Shaping a minibinder for a maleylpyruvate isomerase domain

How does a small protein grip a surface where charged groups sit right beside oily ones? Arginines and carboxylates need polar partners to make up for the water they lose, while the neighbouring tryptophan and leucines offer nonpolar surface to cover. This site, spread over helices and loops, belongs to a mycothiol-dependent maleylpyruvate isomerase metal-binding domain-containing protein from the Terrabacteria group. Every structure and binding effect described here is computed, not measured.

Target sequence: MTDGVRNTYLRAAESAVRLLATEPVARRWRTGSVLPGMSVGGLAGHLARSVLQVEWFLDGATGAAAEPVSAVRYYARLVDTERPDSALNVGVRSRSEETAAAGPAAVAEQARAAWERLARRLGAESADRRVAVLHRPGEEMLLDEYLRTRCVELAVHLDDLALSVGEPSQVPEGAVAVAVDLLVAAARTRHGDRAVLHALARRERDAGSALRVL

The starting binder has 94 residues and meets the site with two helices: MKKEKNFKVKFKVLPDGTLLIFVYFDGEVKIFKTKLNKKDAGKQITLLSFRAAAYIKTLKKKLSEEDFEDFLIEAYFVHDDIMYKKHTGKLKIK

Folding the sequences together gives this model.
């Protein structure tokens, strides 16, 4: 059976929930992660929010009449304005640490409970359901496009957390495929097809940044 | 280089369940409020955040593109804080 993005997301989120609940994550909570300047707990909090935030956006109202923004366009535009010291990146790190302050047991339980509610809910949401992208007021995404962006976040940060605590990374292959497809499409949009072609096919003509989206 | 911003967004929840979002700009404040109820709190929070963001959009011409973006992002993170507190049971709702 070919899975839709909602099932792909739920499997990736389930893998994140399982990793968050492991003893190595709890044991290393206050140690440094593989990401410079981020503790294991901060990274875990960030990963957990890829599960927590979906429900928050589903609980909210949407009211804009604008055309929905694609996941590709979401990422292509995000990178154009983002720097490590940007307000978005600083705020993301701050909220990750705030989530982590609840401690490893609480974070794991928050994520598990949110996942269970989403597992019951996502299949009932209409095919044209939208969510509001609040850091871009007036913009909406189709739920399924938003979930594609969450698959990217889950795939990237599940790997990061697993590596940080010495656990095998268990990102489902479907979520990896969604993430790669989306990020390559965003790179083509941001950097142009020729630059991406060179990065993939010719090391000596690779500008070094042509595949960077995140 | 001057790093101080002439804008800020904050929130407060009163004991009676009234949510306030404060939008500060150039020494003035605009306050957006709604009385939360358990059934619709997520929708109420989101509508209030949209009202705050709509007000910020009216200030666009008084800000650099970077500061305008940062102002909207700050409003987003206030919304994010409110929703986090709602979903973890730390937001007082009557």

Swaps always name binder residues. Each mutant is built on the best design so far, called the working design, and compared with it.

1. In L47Q/H79G/D81Q, the original L47 rests on target A61, H79 lies against target L134, and D81 pairs with target R95 near the like-charged target E98. What is the predicted impact on binding strength? It is essentially unaffected, and the starting binder remains the working design. Q47 still reaches A61, G79 makes no lasting contact, and Q81 leans on R95 without a salt bridge. Losing that attraction may be offset by relief from repulsion with E98.

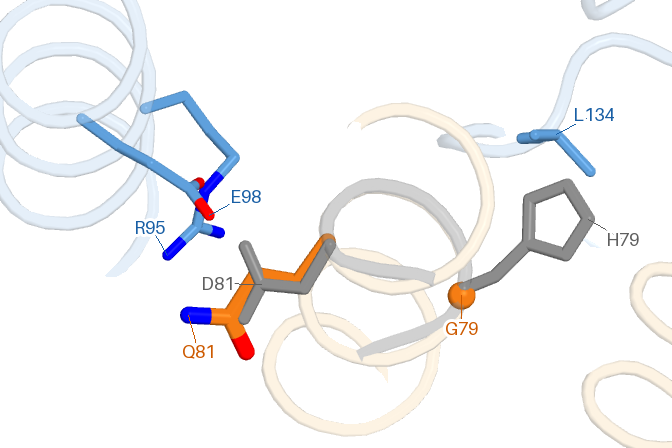
D81Q and H79G near target R95, E98 and L134, with old side chains in gray, new ones in orange and target residues in blue. Here and below, any dashes link polar atoms that lie close in one sampled model; a bond that most other predictions lack is treated as absent in the text.

2. S49Y/M83W/H87Y replaces a serine with no stable contact, a methionine on target W56, and a histidine that touches target E55 and W56 and hydrogen-bonds to target D59. Which way does predicted affinity shift? Upward, and this becomes the working design. W83 covers W56 and D59. Y87 contacts target L52, W56 and Q110, hydrogen-bonding to the Q110 backbone and to target R117, while Y49 only grazes target L134 and H135. Larger rings probably cover the W56 patch better, though no swap is tested alone.

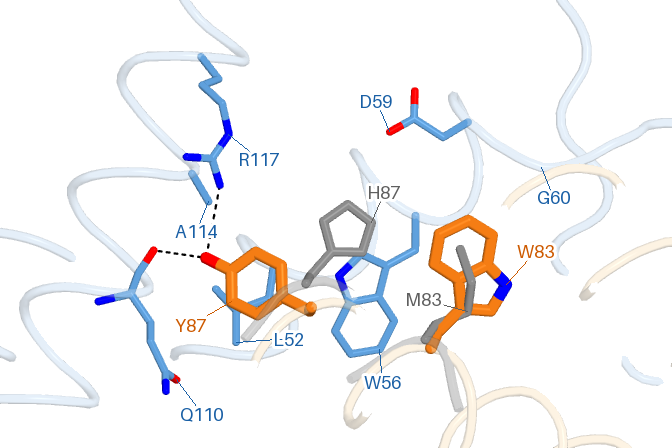
H87Y and M83W with target L52, W56, D59, Q110 and R117.

3. Binder T46 sits against target G60 and A61, and binder D80 forms a salt bridge with target R49 and a hydrogen bond with target Q53. What does T46A/D80E do to modelled binding? It weakens it. E80 keeps both polar links and also touches target W56, but A46 retains only G60, and binder L47 and F50 leave A61. A looser hold on that loop, or an awkward fit for the longer acid, could be responsible.

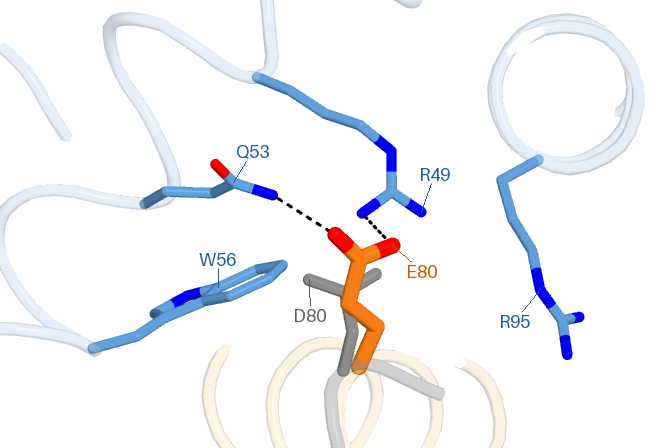
D80E with target R49, Q53, W56 and R95.

4. G42A/T46A/D80E repeats those swaps and changes binder G42, which just brushes target D59 and G60. Is the combination predicted to help or hurt? It hurts badly. A42 presses on D59, A46 touches target G60 and A61, and E80 keeps its partners, while binder L47 and F50 again lose A61. G42A is the only difference from mutant 3, so it appears to deepen the loss, perhaps because a methyl group is awkward so close to the target.

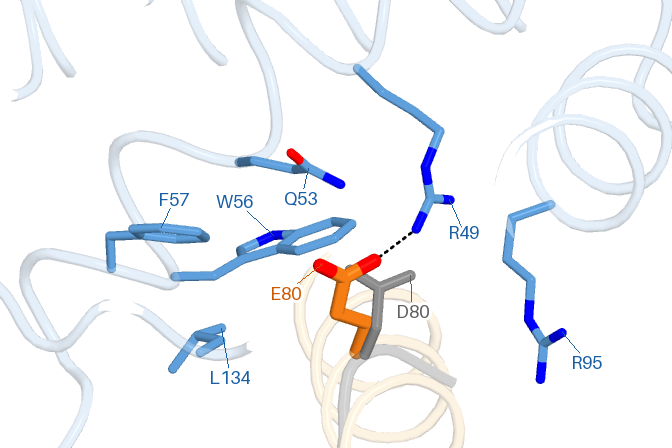
D80E among target R49, Q53, W56, F57, R95 and L134.

5. T46A/D80E/T88N combines the same pair with a swap at binder T88, which makes only glancing contact with target Q110. Is this mutant expected to bind more tightly than the working design? No, much less tightly. N88 gains a hydrogen bond to Q110, and E80 still holds target R49 and Q53. Comparison with mutant 3 implicates T88N in the extra loss. The contacts do not explain why, although asparagine is generally a poor helix former.

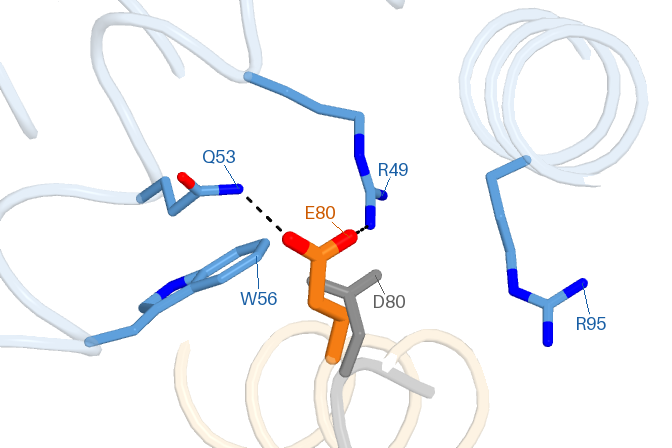
D80E beside target R49, Q53, W56 and R95.

6. Binder I73 nestles against target A87, L88 and H135, and binder Y84 against target W56 and T99. What verdict does the prediction give I73V/Y84W? Unfavourable; binding goes down. The shorter V73 no longer reaches H135, and W84 leaves W56 to lie against target E98, T99 and Q110. Either loss could matter, and the bigger ring evidently does not guarantee better coverage of W56.

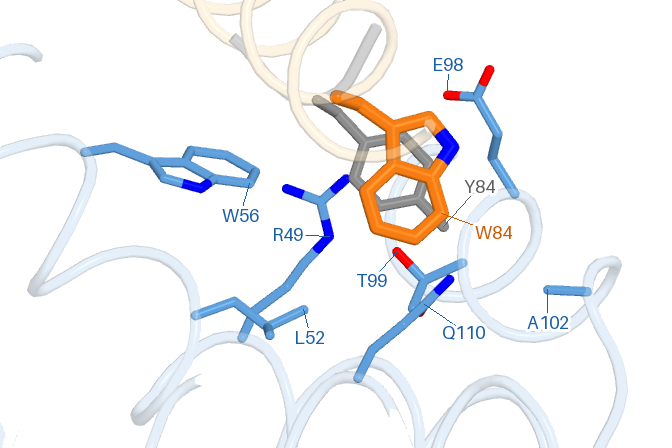
Y84W with target L52, W56, E98, T99, A102 and Q110.

7. D80S/D81F removes the binder acids that pair with target R49 and R95, the first of which also hydrogen-bonds to target Q53. How does computed binding strength respond? It decreases sharply. The mutant has no reliably predicted placement, so its contacts cannot be read. Leaving both arginines without their acids is a plausible cause. Mutant 1 tolerates a neutral residue at 81, which points suspicion toward the loss of binder D80 or the bulk of F81.

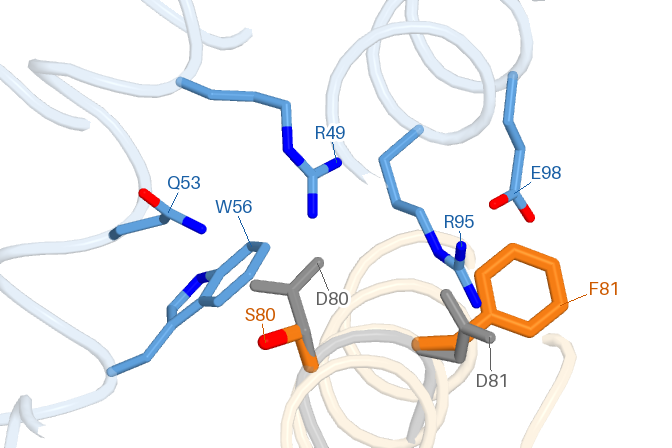
D80S and D81F laid onto the working design's pose, with target R49, Q53, W56, R95 and E98.

8. In L72Q/D80E/T88N, the original L72 skims target H135 and P137, binder D80 holds target R49 and Q53, and T88 skims target Q110. In which direction is affinity expected to move? Downward. Q72 finds no steady partner, E80 keeps both polar links, and N88 hydrogen-bonds to Q110. Every mutant carrying D80E has fallen behind, which suggests that the acid's length matters, but this swap never appears alone.

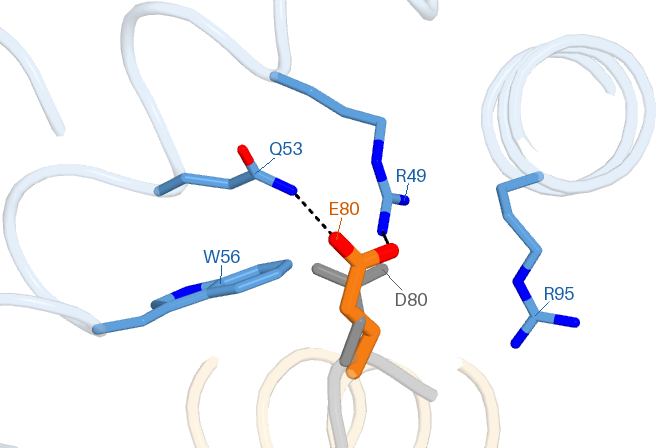
D80E facing target R49, Q53, W56 and R95.

9. Binder E28 lies on a strand with no lasting target contact, while binder I73 touches target A87, L88 and H135. What does E28K/I73Y do to predicted binding? It strengthens it, and both swaps join the working design. K28 makes no steady contact either, and Y73 keeps the isoleucine's neighbours. Elsewhere, binder T46 hydrogen-bonds to the backbone of target A61, binder K57 meets target P137, and binder E66 meets target R83. The ring may seat the helix better, though a contribution from the charge reversal cannot be excluded.

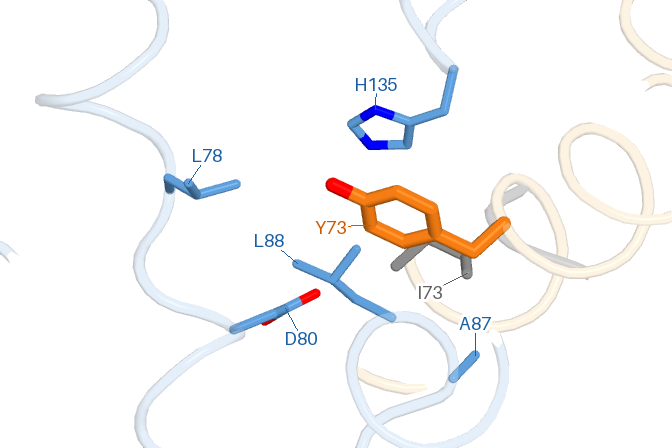
I73Y with target L78, D80, A87, L88 and H135.

10. Binder A53 touches target P137. Binder D70, though close to the like-charged target D80, pairs with target R83 and both touches target A87 and hydrogen-bonds to its backbone. Does A53P/D70M help or hurt in the model? It hurts greatly, and no trustworthy pose emerges. Proline probably disrupts the first helix, and methionine cannot reproduce the aspartate's polar bonds. Either might be enough.

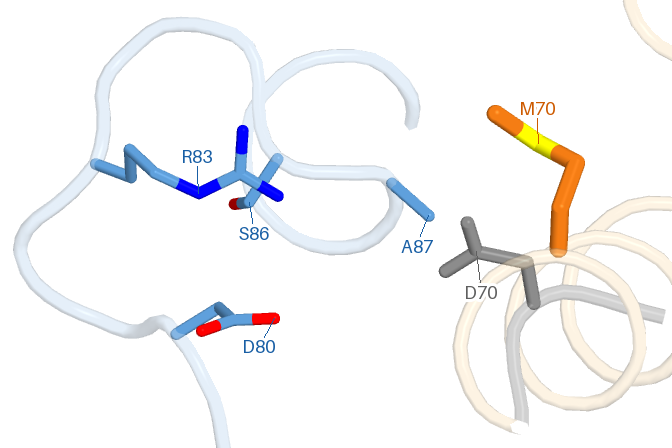
D70M near target D80, R83, S86 and A87.

11. K57R/Y73L/F77I alters the lysine on target P137, the tyrosine on target A87, L88 and H135, and the phenylalanine spanning target L88, G91, V92 and R95. Is tighter binding predicted? No, it is looser. The binder shifts position, leaving R57 hardly touching P137, L73 on G91 and I77 on R95 alone. The smaller aliphatic side chains seem unable to cover the surface around L88 as the rings do.

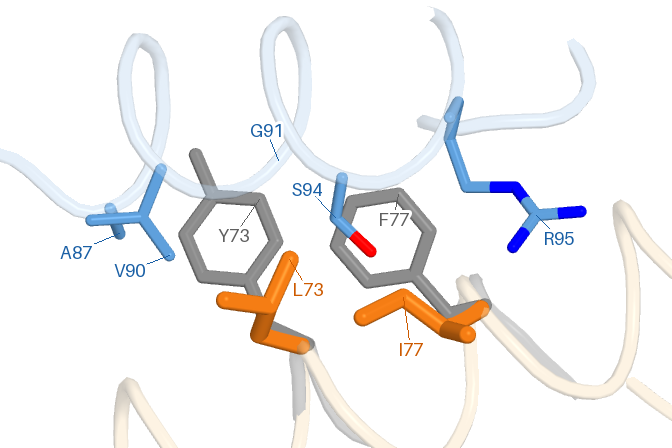
Y73L and F77I with target A87, V90, G91, S94 and R95, the old binder laid onto the new pose.

12. Binder F77 lies across target L88, G91, V92 and R95, and binder D81 pairs with that arginine near target E98. What is the computed verdict on F77H/D81Q? Strongly unfavourable. H77 keeps only R95 and Q81 merely brushes E98, although binder D80 picks up a salt bridge to R95. Since D81Q is tolerated in mutant 1, albeit in another background, the likelier cause is a smaller, polar ring abandoning the nonpolar patch.

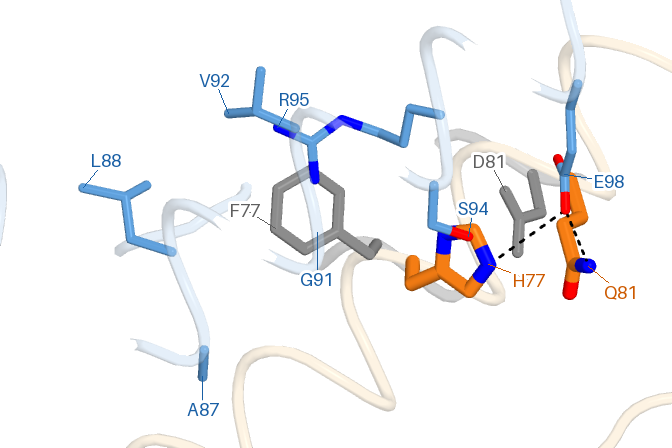
F77H and D81Q with target A87, L88, G91, V92, R95 and E98.

13. Y73L/F77I replaces the binder rings that share target L88, this time leaving binder K57 alone. What is the expected impact on binding strength? It decreases. L73 touches only target A87 and I77 only target R95, so neither covers L88. The loss in mutant 11 therefore does not require K57R, and hydrophobic character alone appears insufficient without the right size and shape.

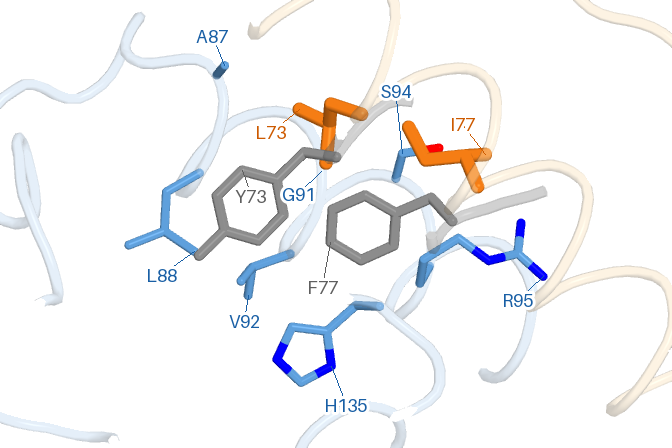
Y73L and F77I with target A87, L88, G91, V92, R95 and H135.

14. Binder F77 covers the target helix from L88 to R95, while binder Y84 now touches target W56 and E98 and hydrogen-bonds to target Q110. Where does F77Q/Y84M send predicted affinity? Steeply downward. Q77 holds only R95. M84 finds target L52 and W56 but gives up E98 and the hydrogen bond. Removing rings from both patches probably costs more than these flexible side chains recover.

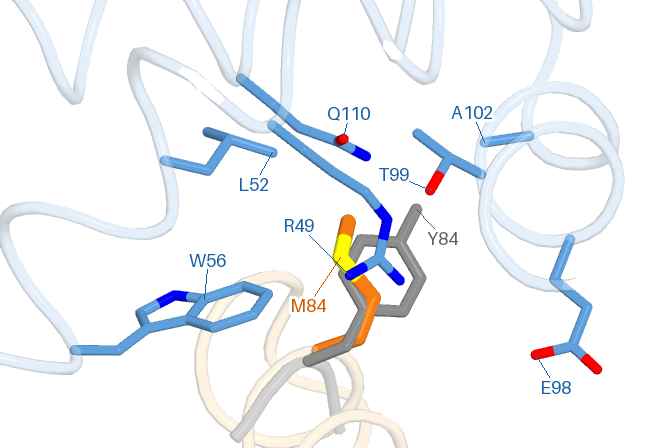
Y84M with target R49, L52, W56, E98, T99 and Q110.

15. Binder Y73 contacts target A87, L88 and H135, and binder W83 spreads over target W56, D59 and G60. What does Y73L/W83L do to computed binding? It weakens it. L73 keeps A87 and L88 but loses H135, and L83 keeps only W56. Both leucines preserve the central nonpolar contact, so the rings' wider reach may be what is missing.

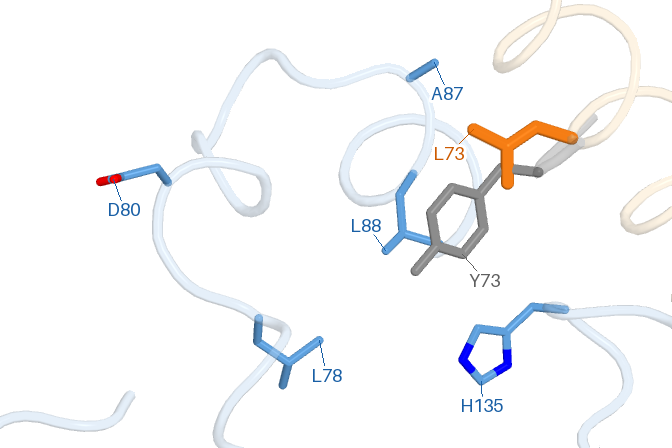
Y73L beside target L78, D80, A87, L88 and H135.

16. In A53G/F77N/Y84F, the original A53 touches target P137, F77 covers target L88, G91, V92 and R95, and Y84 lies on target W56 and E98 while hydrogen-bonding to target Q110. Are these swaps predicted to help or hurt? They hurt. G53 scarcely reaches P137, and N77 trades nonpolar contact for hydrogen bonds to R95 and the backbone of target A87. F84 rests on W56, E98 and target T99 but lacks the hydroxyl for Q110. The new polar bonds apparently fail to make up for these losses.

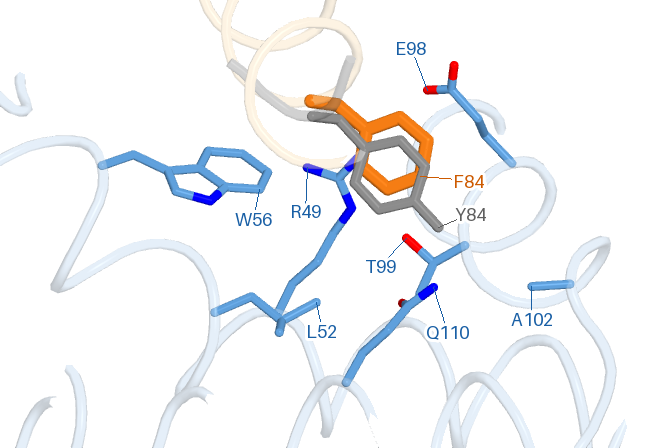
Y84F with target R49, L52, W56, E98, T99 and Q110.

The best design overall is mutant 9, which carries E28K/S49Y/I73Y/M83W/H87Y. It has a confidently modelled interface and is predicted to bind far better than the starting binder.

Final sequence: MKKEKNFKVKFKVLPDGTLLIFVYFDGKVKIFKTKLNKKDAGKQITLLYFRAAAYIKTLKKKLSEEDFEDFLYEAYFVHDDIWYKKYTGKLKIK

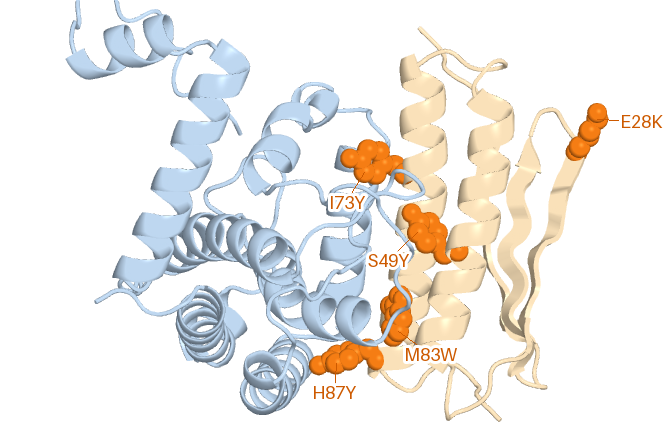
The final complex, with the target in pale blue, the binder in pale orange and the side chains that differ from the start as orange spheres.

What, then, does this target want from a binder? The predictions favor broad aromatic side chains along the second helix. Binder Y73 and F77 cover the region around target L88, with Y76 alongside on target L134 and H135. Binder W83, Y84 and Y87 gather around target W56. Y84 also hydrogen-bonds to target Q110, whereas the hydrogen bonds Y87 first makes are absent from the final model.

The favored design places acids opposite the target's arginines: binder D80 with target R49 and Q53, E66 and D70 with target R83, and E69 with target R136. Binder D81 pairs with target R95 but looks more negotiable. On the first helix, binder T46, L47 and F50 hold the loop at target A61, and A53 and K57 meet target P137.

Most swaps come in groups, so the cautions are inferences. The predictions argue against smaller or more polar replacements for the rings at binder positions 73, 77 and 83, and against exchanging Y84. They also disfavor lengthening or removing binder D80, enlarging G42, introducing asparagine at 88, and combining a helix proline with the loss of D70. An added hydrogen bond is no assurance of better predicted binding, especially where it replaces nonpolar coverage.